# Tuning a minibinder against a glutamyl-tRNA amidotransferase

The starting design is a 93-residue minibinder that lays its second and third helices against a helical face of glutamyl-tRNA amidotransferase from Candidatus Beckwithbacteria bacterium RBG_13_35_6. None of these binders has been made or tested; all structures and binding effects are predictions.

Target sequence, possibly a single domain: MSIRNKILEDIITALKSQEKFKLEVLRYINSQIKYKEIELKRRQLNDKEVIEILISQLKKLDESLEMFNKGNRQDLIDKTNQEIEILKSYLPKQMSEEELEKKVVKLLAKHQEIKNPGQLIGLAVKELAGKADNKRIAEVVMTKIRMTG

Starting binder: SLEEEAERLKKEVKDLYDKMMKIARKKPNSKELIKIFKEFKKLADKVIKFLDNLEKLKKVSKDKKKIDILIIQAKDIIEDIIIYEGIEIIENN

Modelled complex:
Amino acid sequence: MSIRNKILEDIITALKSQEKFKLEVLRYINSQIKYKEIELKRRQLNDKEVIEILISQLKKLDESLEMFNKGNRQDLIDKTNQEIEILKSYLPKQMSEEELEKKVVKLLAKHQEIKNPGQLIGLAVKELAGKADNKRIAEVVMTKIRMTG
Amino acid sequence: SLEEEAERLKKEVKDLYDKMMKIARKKPNSKELIKIFKEFKKLADKVIKFLDNLEKLKKVSKDKKKIDILIIQAKDIIEDIIIYEGIEIIENN
């Protein structure tokens, strides 16, 4: 079952069980999926594209947490953390640090002609999106580049 | 027939959307618009009941393929309702 279809099934379940907060969270993500599908001339998004939307929203929620912490708004912090946990449940299982390092080493070996660190980070993020945190991917790429440099 | 009920529900959603847009252009935060969103909620319940009936019928039907098409249609109608209710969330925030 695709992530897109799982989200829709969970929306229907939330409607039946009257889970208002989960419904609102998933409804917003579903609307972002539909807007992107319209932009792509009504083609259904694949799992990679849905994961990109989830990650983008998770990044926005992390930024909101920083603001709410500065303002001591515990009620908004709690709600934001609940939304984060719901959205993370749709992401694929996260790879270990060892798996991440192995994947980055293989990618660097495959693209030895590329010398630009930003370009290598971009490739790694694109290949590993949703399976590891993008910030952590970038850190591992930079670490491995420095070790060979 | 089941096909006629699916088409009727789809039309009800479209008619309610058109009514919503007409009211929203004139009175964007009115009690009339609040009533429209309550009607969408009731319509969602109707479509969910139809979907539940289709899922029960699929278990005993010889023509599972035809029932699956109707299930997809019912889920599409629910998705449309959810999008239109998302307009309410934006206006209330």
């Amino acid at each position: 079952m695709s992530i897109r279809n799982k989200i829709l099934e969970d929306i229907i379940t939330a409607l039946k069980s009257q889970e208002k907060f989960k419904l609102e969270v998933l409804r917003y993500i579903n609307s972002q999926i539909k807007y992107k599908e319209i932009e792509l001339k009504r083609r259904q998004l694949n799992d990679k594209e849905v994961i990109e939307i989830l990650i983008s929203q998770l990044k926005k929620l992390d930024e909101s947490l920083e603001m709410f912490n500065k303002g001591n708004r515990q009620d908004l912090i709690d709600k934001t953390n609940q939304e984060i946990e719901i959205l993370k449940s749709y992401l694929p299982k996260q790879m270990s640090e060892e798996e991440l390092e192995k994947k980055v080493v293989k990618l660097l070996a495959k693209h030895q002609e590329i010398k630009n660190p930003g370009q290598l980070i971009g490739l790694a993020v694109k290949e590993l999106a949703g399976k590891a945190d993008n910030k952590r991917i970038a850190e591992v790429v930079m670490t491995k580049i420095r070790m060979t440099g | 027939s089941l096909e006629e009920e699916a088409e009727r529900l789809k039309k009800e959603v479209k008619d309610l959307y058109d009514k919503m847009m007409k009211i929203a252009r004139k009175k964007p935060n009115s009690k009339e618009l609040i009533k429209i969103f309550k009607e969408f909620k009731k319509l969602a319940d109707k479509v969910i009941k139809f979907l539940d009936n289709l899922e029960k019928l699929k278990k005993v039907s010889k023509d599972k393929k035809k029932i699956d098409i109707l299930i997809i249609q019912a889920k599409d109608i629910i998705e449309d309702i959810i999008i239109y209710e998302g307009i309410e969330i934006i206006e209330n925030n």

Binder residues I48, L51, I78 and I82 cover a hydrophobic patch formed by target I11, I12 and L15. Salt bridges surround it, pairing binder D52, K75, E79 and E85 with target K16, E9, R4 and R27, respectively. Binder I83 rests against target K34. Each mutant is built on, and compared with, the best design so far, called the template.

## 1. I82Q

I82Q is predicted to bind worse. The isoleucine, on binder helix 3, sits against target I11, L15 and R27, whereas the glutamine mutant cannot be placed reliably. A polar amide probably gives up water here without finding good partners.

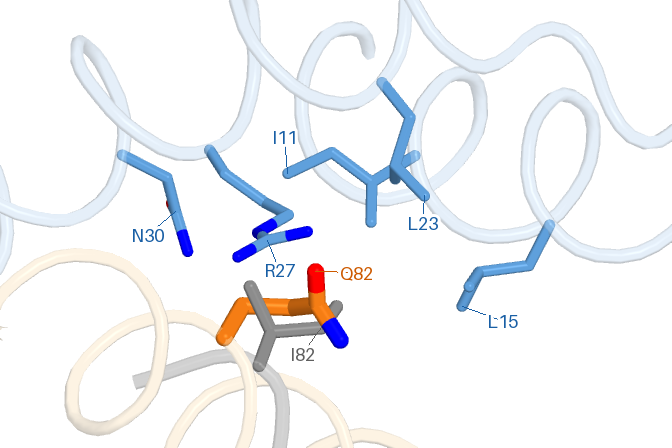
I82Q beside target I11, L15, L23, R27 and N30, with the old side chain gray, the new one orange and target residues blue. Throughout, dashed lines are the polar contacts of just the one model drawn; only those that persist from model to model count as bonds in the text.

## 2. I82S

With I82S, the modelled interaction also gets weaker, and no dependable binding arrangement emerges. Serine is both short and polar, so it likely leaves target I11 and L15 without the hydrophobic cover that isoleucine provides.

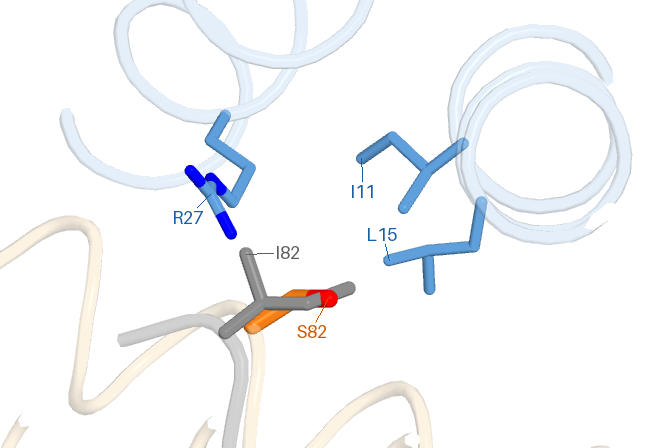
I82S with target I11, L15 and R27.

## 3. I82V

I82V is a better predicted binder and becomes the template. Valine keeps the packing against target I11 and R27, gives up L15, and adds a backbone hydrogen bond to R27. Elsewhere, binder E79 stops packing against target K34, though the two pair by charge, and binder I89 loosens from target R27. A smaller side chain that is still hydrophobic may let the helix settle more favorably.

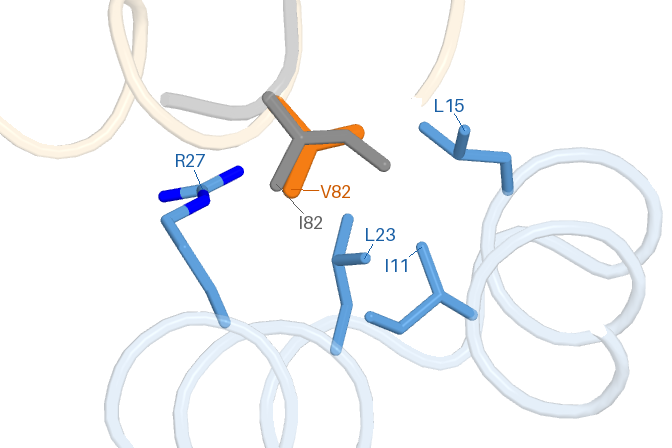
I82V with target I11, L15, L23 and R27.

## 4. E55G

The E55G mutant is a poorer predicted binder. This helix 2 glutamate only grazes target K16, yet with glycine the binder's placement becomes uncertain. So faint a contact explains little; glycine's tendency to destabilize helices is a plausible cause.

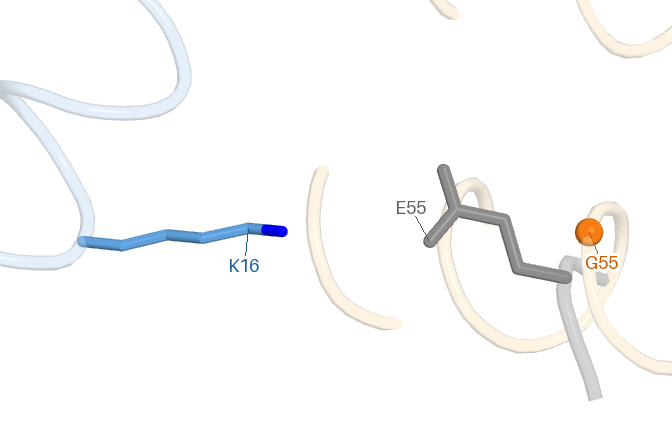
E55G near target K16.

## 5. I78K, E79D and I89F

Combining I78K, E79D and I89F makes the modelled interaction much weaker, with no trustworthy pose. In the template, I78 lies against target I12, and loop residue I89 just brushes target E24 and R27. Binder E79 forms salt bridges with target R4 and K34, packs against L8 and N30, and hydrogen-bonds to N30. Putting a charge on the hydrophobic patch and shortening that acid could both hurt, but this mutant cannot separate the effects.

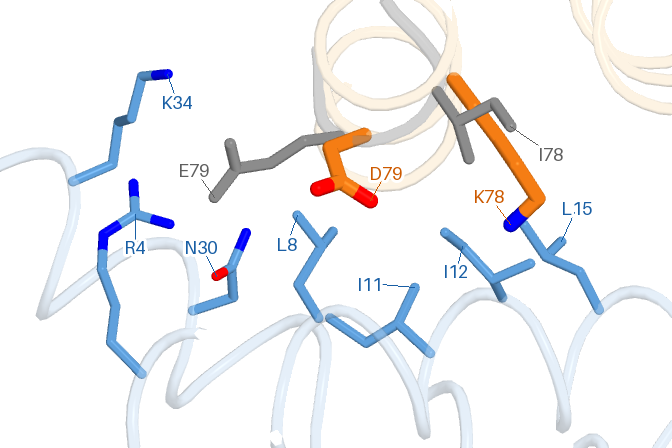
E79D and I78K laid onto the template's pose, with target R4, L8, I11, I12, L15, N30 and K34.

## 6. I72K

I72K leaves predicted binding essentially unchanged, and the template stays as it is. Neither side chain makes lasting contact with the target from this helix 3 position, which probably explains why a charge is tolerated.

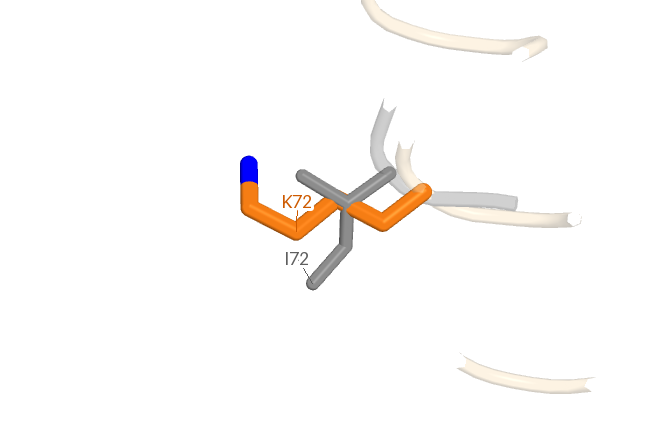
I72K, with no target residue close enough to draw.

## 7. L51H, E55A and I83A

The mutant carrying L51H, E55A and I83A is predicted to bind far worse. Binder L51 normally meets target I12, I83 leans on target K34, and E55 skims target K16; the mutant has no clear docking position. A polar histidine on the patch and the loss of bulk at 83 are both reasonable suspects, though neither is tested alone.

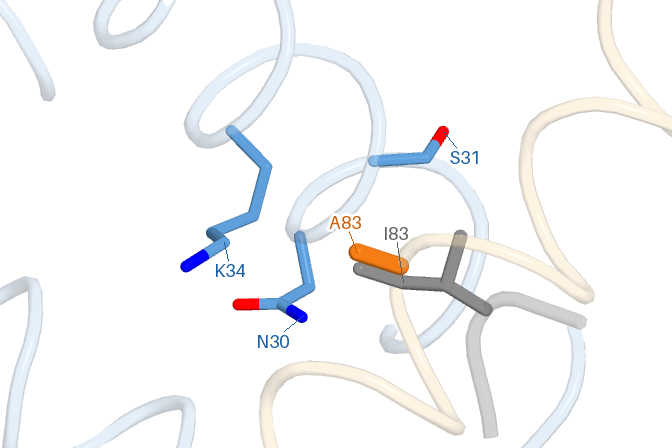
I83A with target N30, S31 and K34.

## 8. E79D

On its own, E79D gives a much poorer predicted binder that cannot be docked with confidence. Aspartate keeps the charge but is one methylene shorter. The position therefore seems to need glutamate's reach to engage target R4 and K34 while lying against L8 and N30. This mutation could be enough to explain mutant 5, although that does not clear the other two.

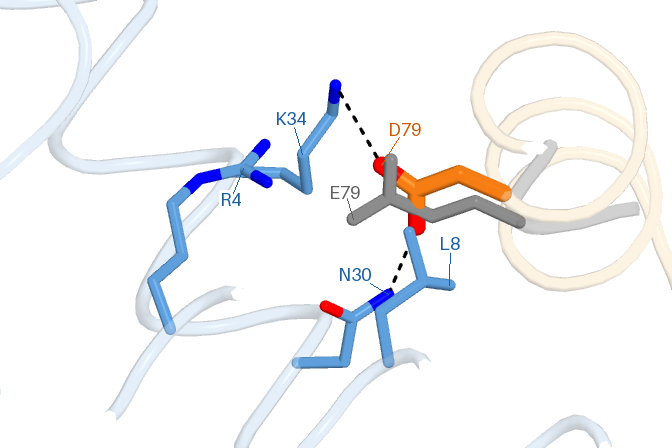
E79D with target R4, L8, N30 and K34.

## 9. D80Y

D80Y makes the modelled interaction far weaker. The helix 3 aspartate has only a glancing contact with target K34, so contacts alone do not explain why the mutant lacks a settled pose. An acid may complement this positively charged edge, or tyrosine may be too bulky.

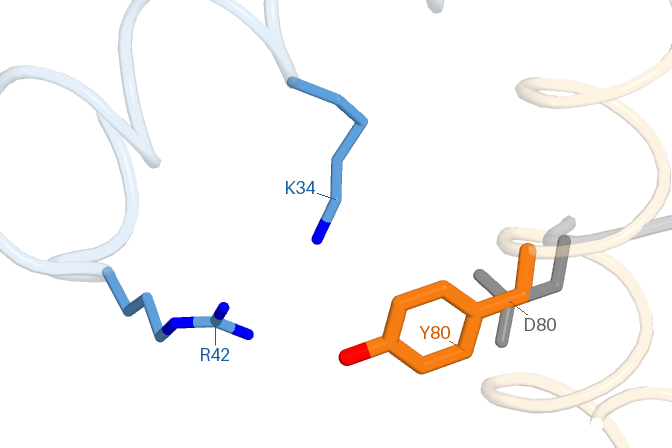
D80Y near target K34 and R42.

## 10. I48W, D80Y and E85W

Together, I48W, D80Y and E85W are predicted to bind much worse, and no reliable complex forms in the model. Binder I48 ordinarily fits against target L15 and K16, while E85 pairs with target R27. Tryptophan could crowd the first site and cannot supply the salt bridge at the second. Since D80Y is already damaging alone, the cost of either tryptophan is unknown.

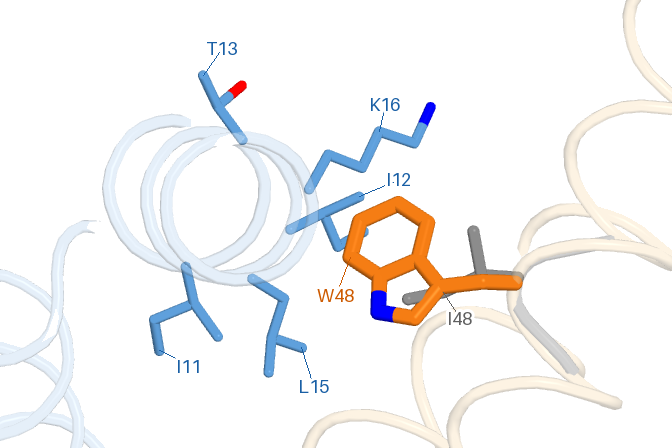
I48W laid onto the template's pose, with target I11, I12, T13, L15 and K16.

## 11. K31S, D52K and V82I

With K31S, D52K and V82I, the modelled interaction gets much weaker and the pose is uncertain. Binder K31 has no stable target contact, and V82I restores the less favored starting residue beside target I11 and R27. D52K replaces the acidic partner of target K16 with a like charge. Repulsion there is a likely contributor, but it is not isolated.

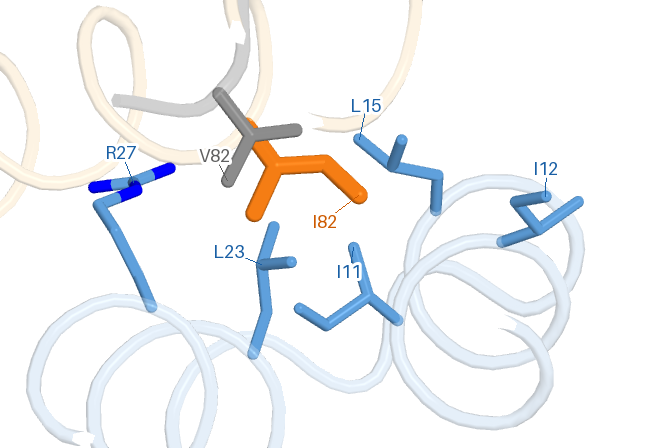
V82I laid onto the template's pose, with target I11, I12, L15, L23 and R27.

## 12. V82F

V82F is a poorer predicted binder. Valine tucks against target I11 and R27, while the phenylalanine mutant finds no convincing fit, perhaps because the ring is too large. With glutamine, serine and isoleucine also behind valine, this site appears to want a compact hydrophobic side chain.

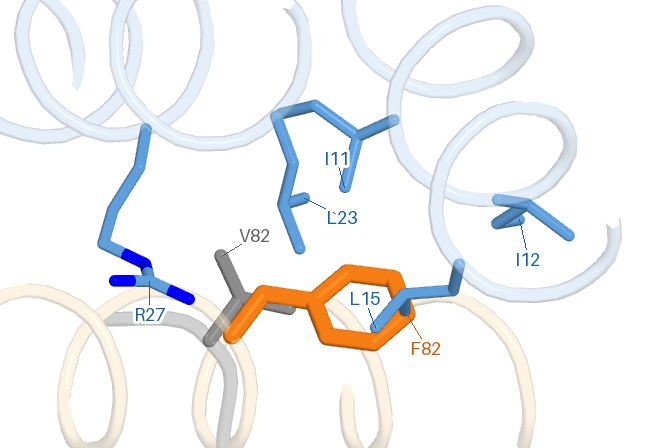
V82F laid onto the template's pose, with target I11, I12, L15, L23 and R27.

## 13. I48F, K75N and E79Y

The I48F, K75N and E79Y mutant is predicted to bind far worse, and its placement is unresolved. Asparagine cannot reproduce binder K75's salt bridge to target E9 and offers less chain to lay against I12. Tyrosine removes the charge facing target R4 and K34, and phenylalanine adds bulk beside target L15 and K16. Any of these could contribute.

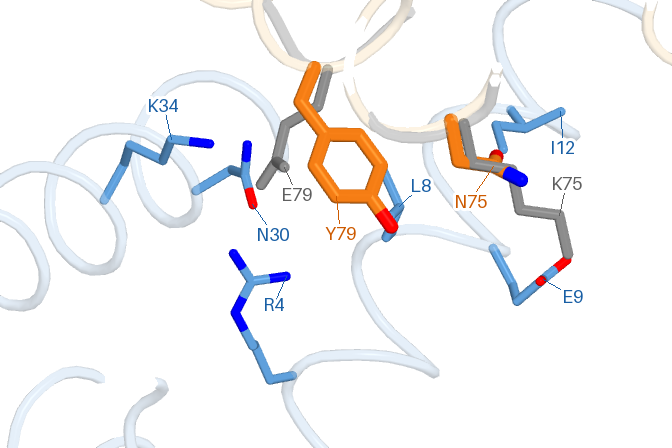
E79Y and K75N laid onto the template's pose, with target R4, L8, E9, I12, N30 and K34.

## 14. D45K, I72K and I83F

With D45K, I72K and I83F, the modelled interaction gets much stronger, and all three enter the template. Where binder I83 reaches only target K34, F83 spreads across S31, K34, Y35 and I38. Binder E79 loses its hydrogen bond to target N30, apparently an affordable loss.

Positions 45 and 72 have no persistent target contact before or after, and I72K alone is neutral. The ring's broader packing is thus the likeliest explanation, but a contribution from D45K or from the combination cannot be excluded.

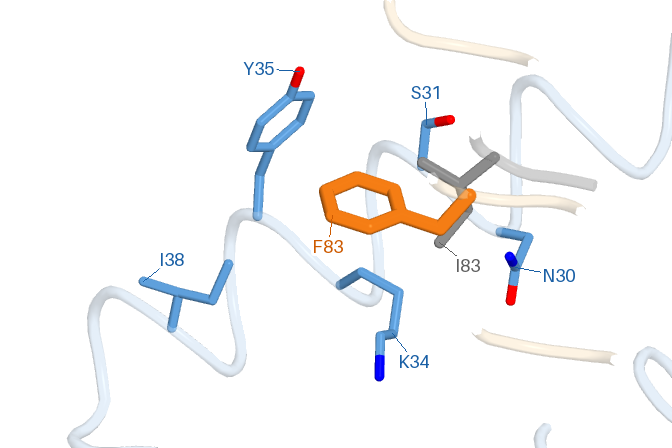
I83F with target N30, S31, K34, Y35 and I38.

## 15. F37K

F37K is predicted to bind better and is carried forward. Neither residue at this helix 2 position holds a contact with the target. The backbone hydrogen bond between binder V82 and target R27, seen earlier in mutant 3, is regained. The effect may be indirect, and the contacts do not show how it arises.

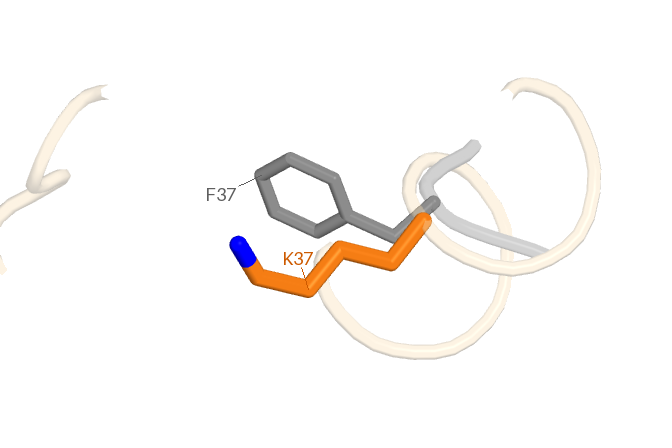
F37K, with no target residue near enough to show.

## What this target wants from a binder

The best design is mutant 15, a far better predicted binder than the start. It carries F37K, D45K, I72K, I82V and I83F.

Final sequence: SLEEEAERLKKEVKDLYDKMMKIARKKPNSKELIKIKKEFKKLAKKVIKFLDNLEKLKKVSKDKKKIDILIKQAKDIIEDIVFYEGIEIIENN

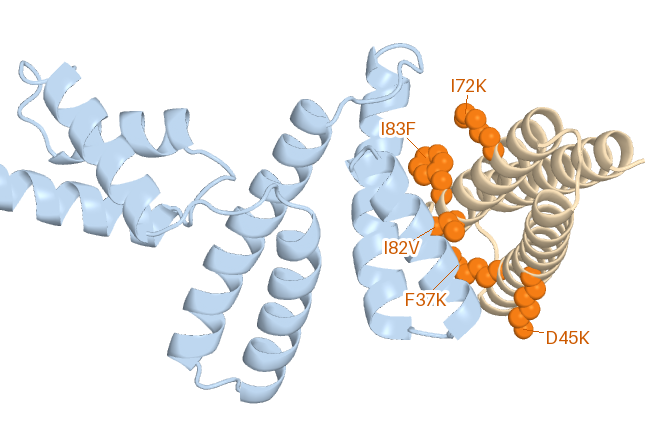
The final complex, with the target pale blue, the binder pale orange and the side chains that differ from the start as orange spheres.

The predictions favor a hydrophobic center, with binder I48, L51 and I78 covering target I12 and L15, and a compact valine at 82 against target I11 and R27. They also favor designs with phenylalanine at 83 reaching toward target Y35 and I38, although that mutation is never tested alone.

Around this center, the confidently modelled final interface matches charges. Binder D52, E79, D80 and E85 pair with target K16, R4, K34 and R27, respectively, and binder K75 pairs with target E9. At 79, glutamate's length appears to matter even when the charge is preserved. Away from the interface, lysine is preferred to phenylalanine at 37.

The single mutants argue against polar or bulky residues at 82, aspartate at 79, tyrosine at 80 and glycine at 55. The combined mutants suggest, less firmly, avoiding polar side chains over the hydrophobic patch and keeping the surrounding salt bridges intact.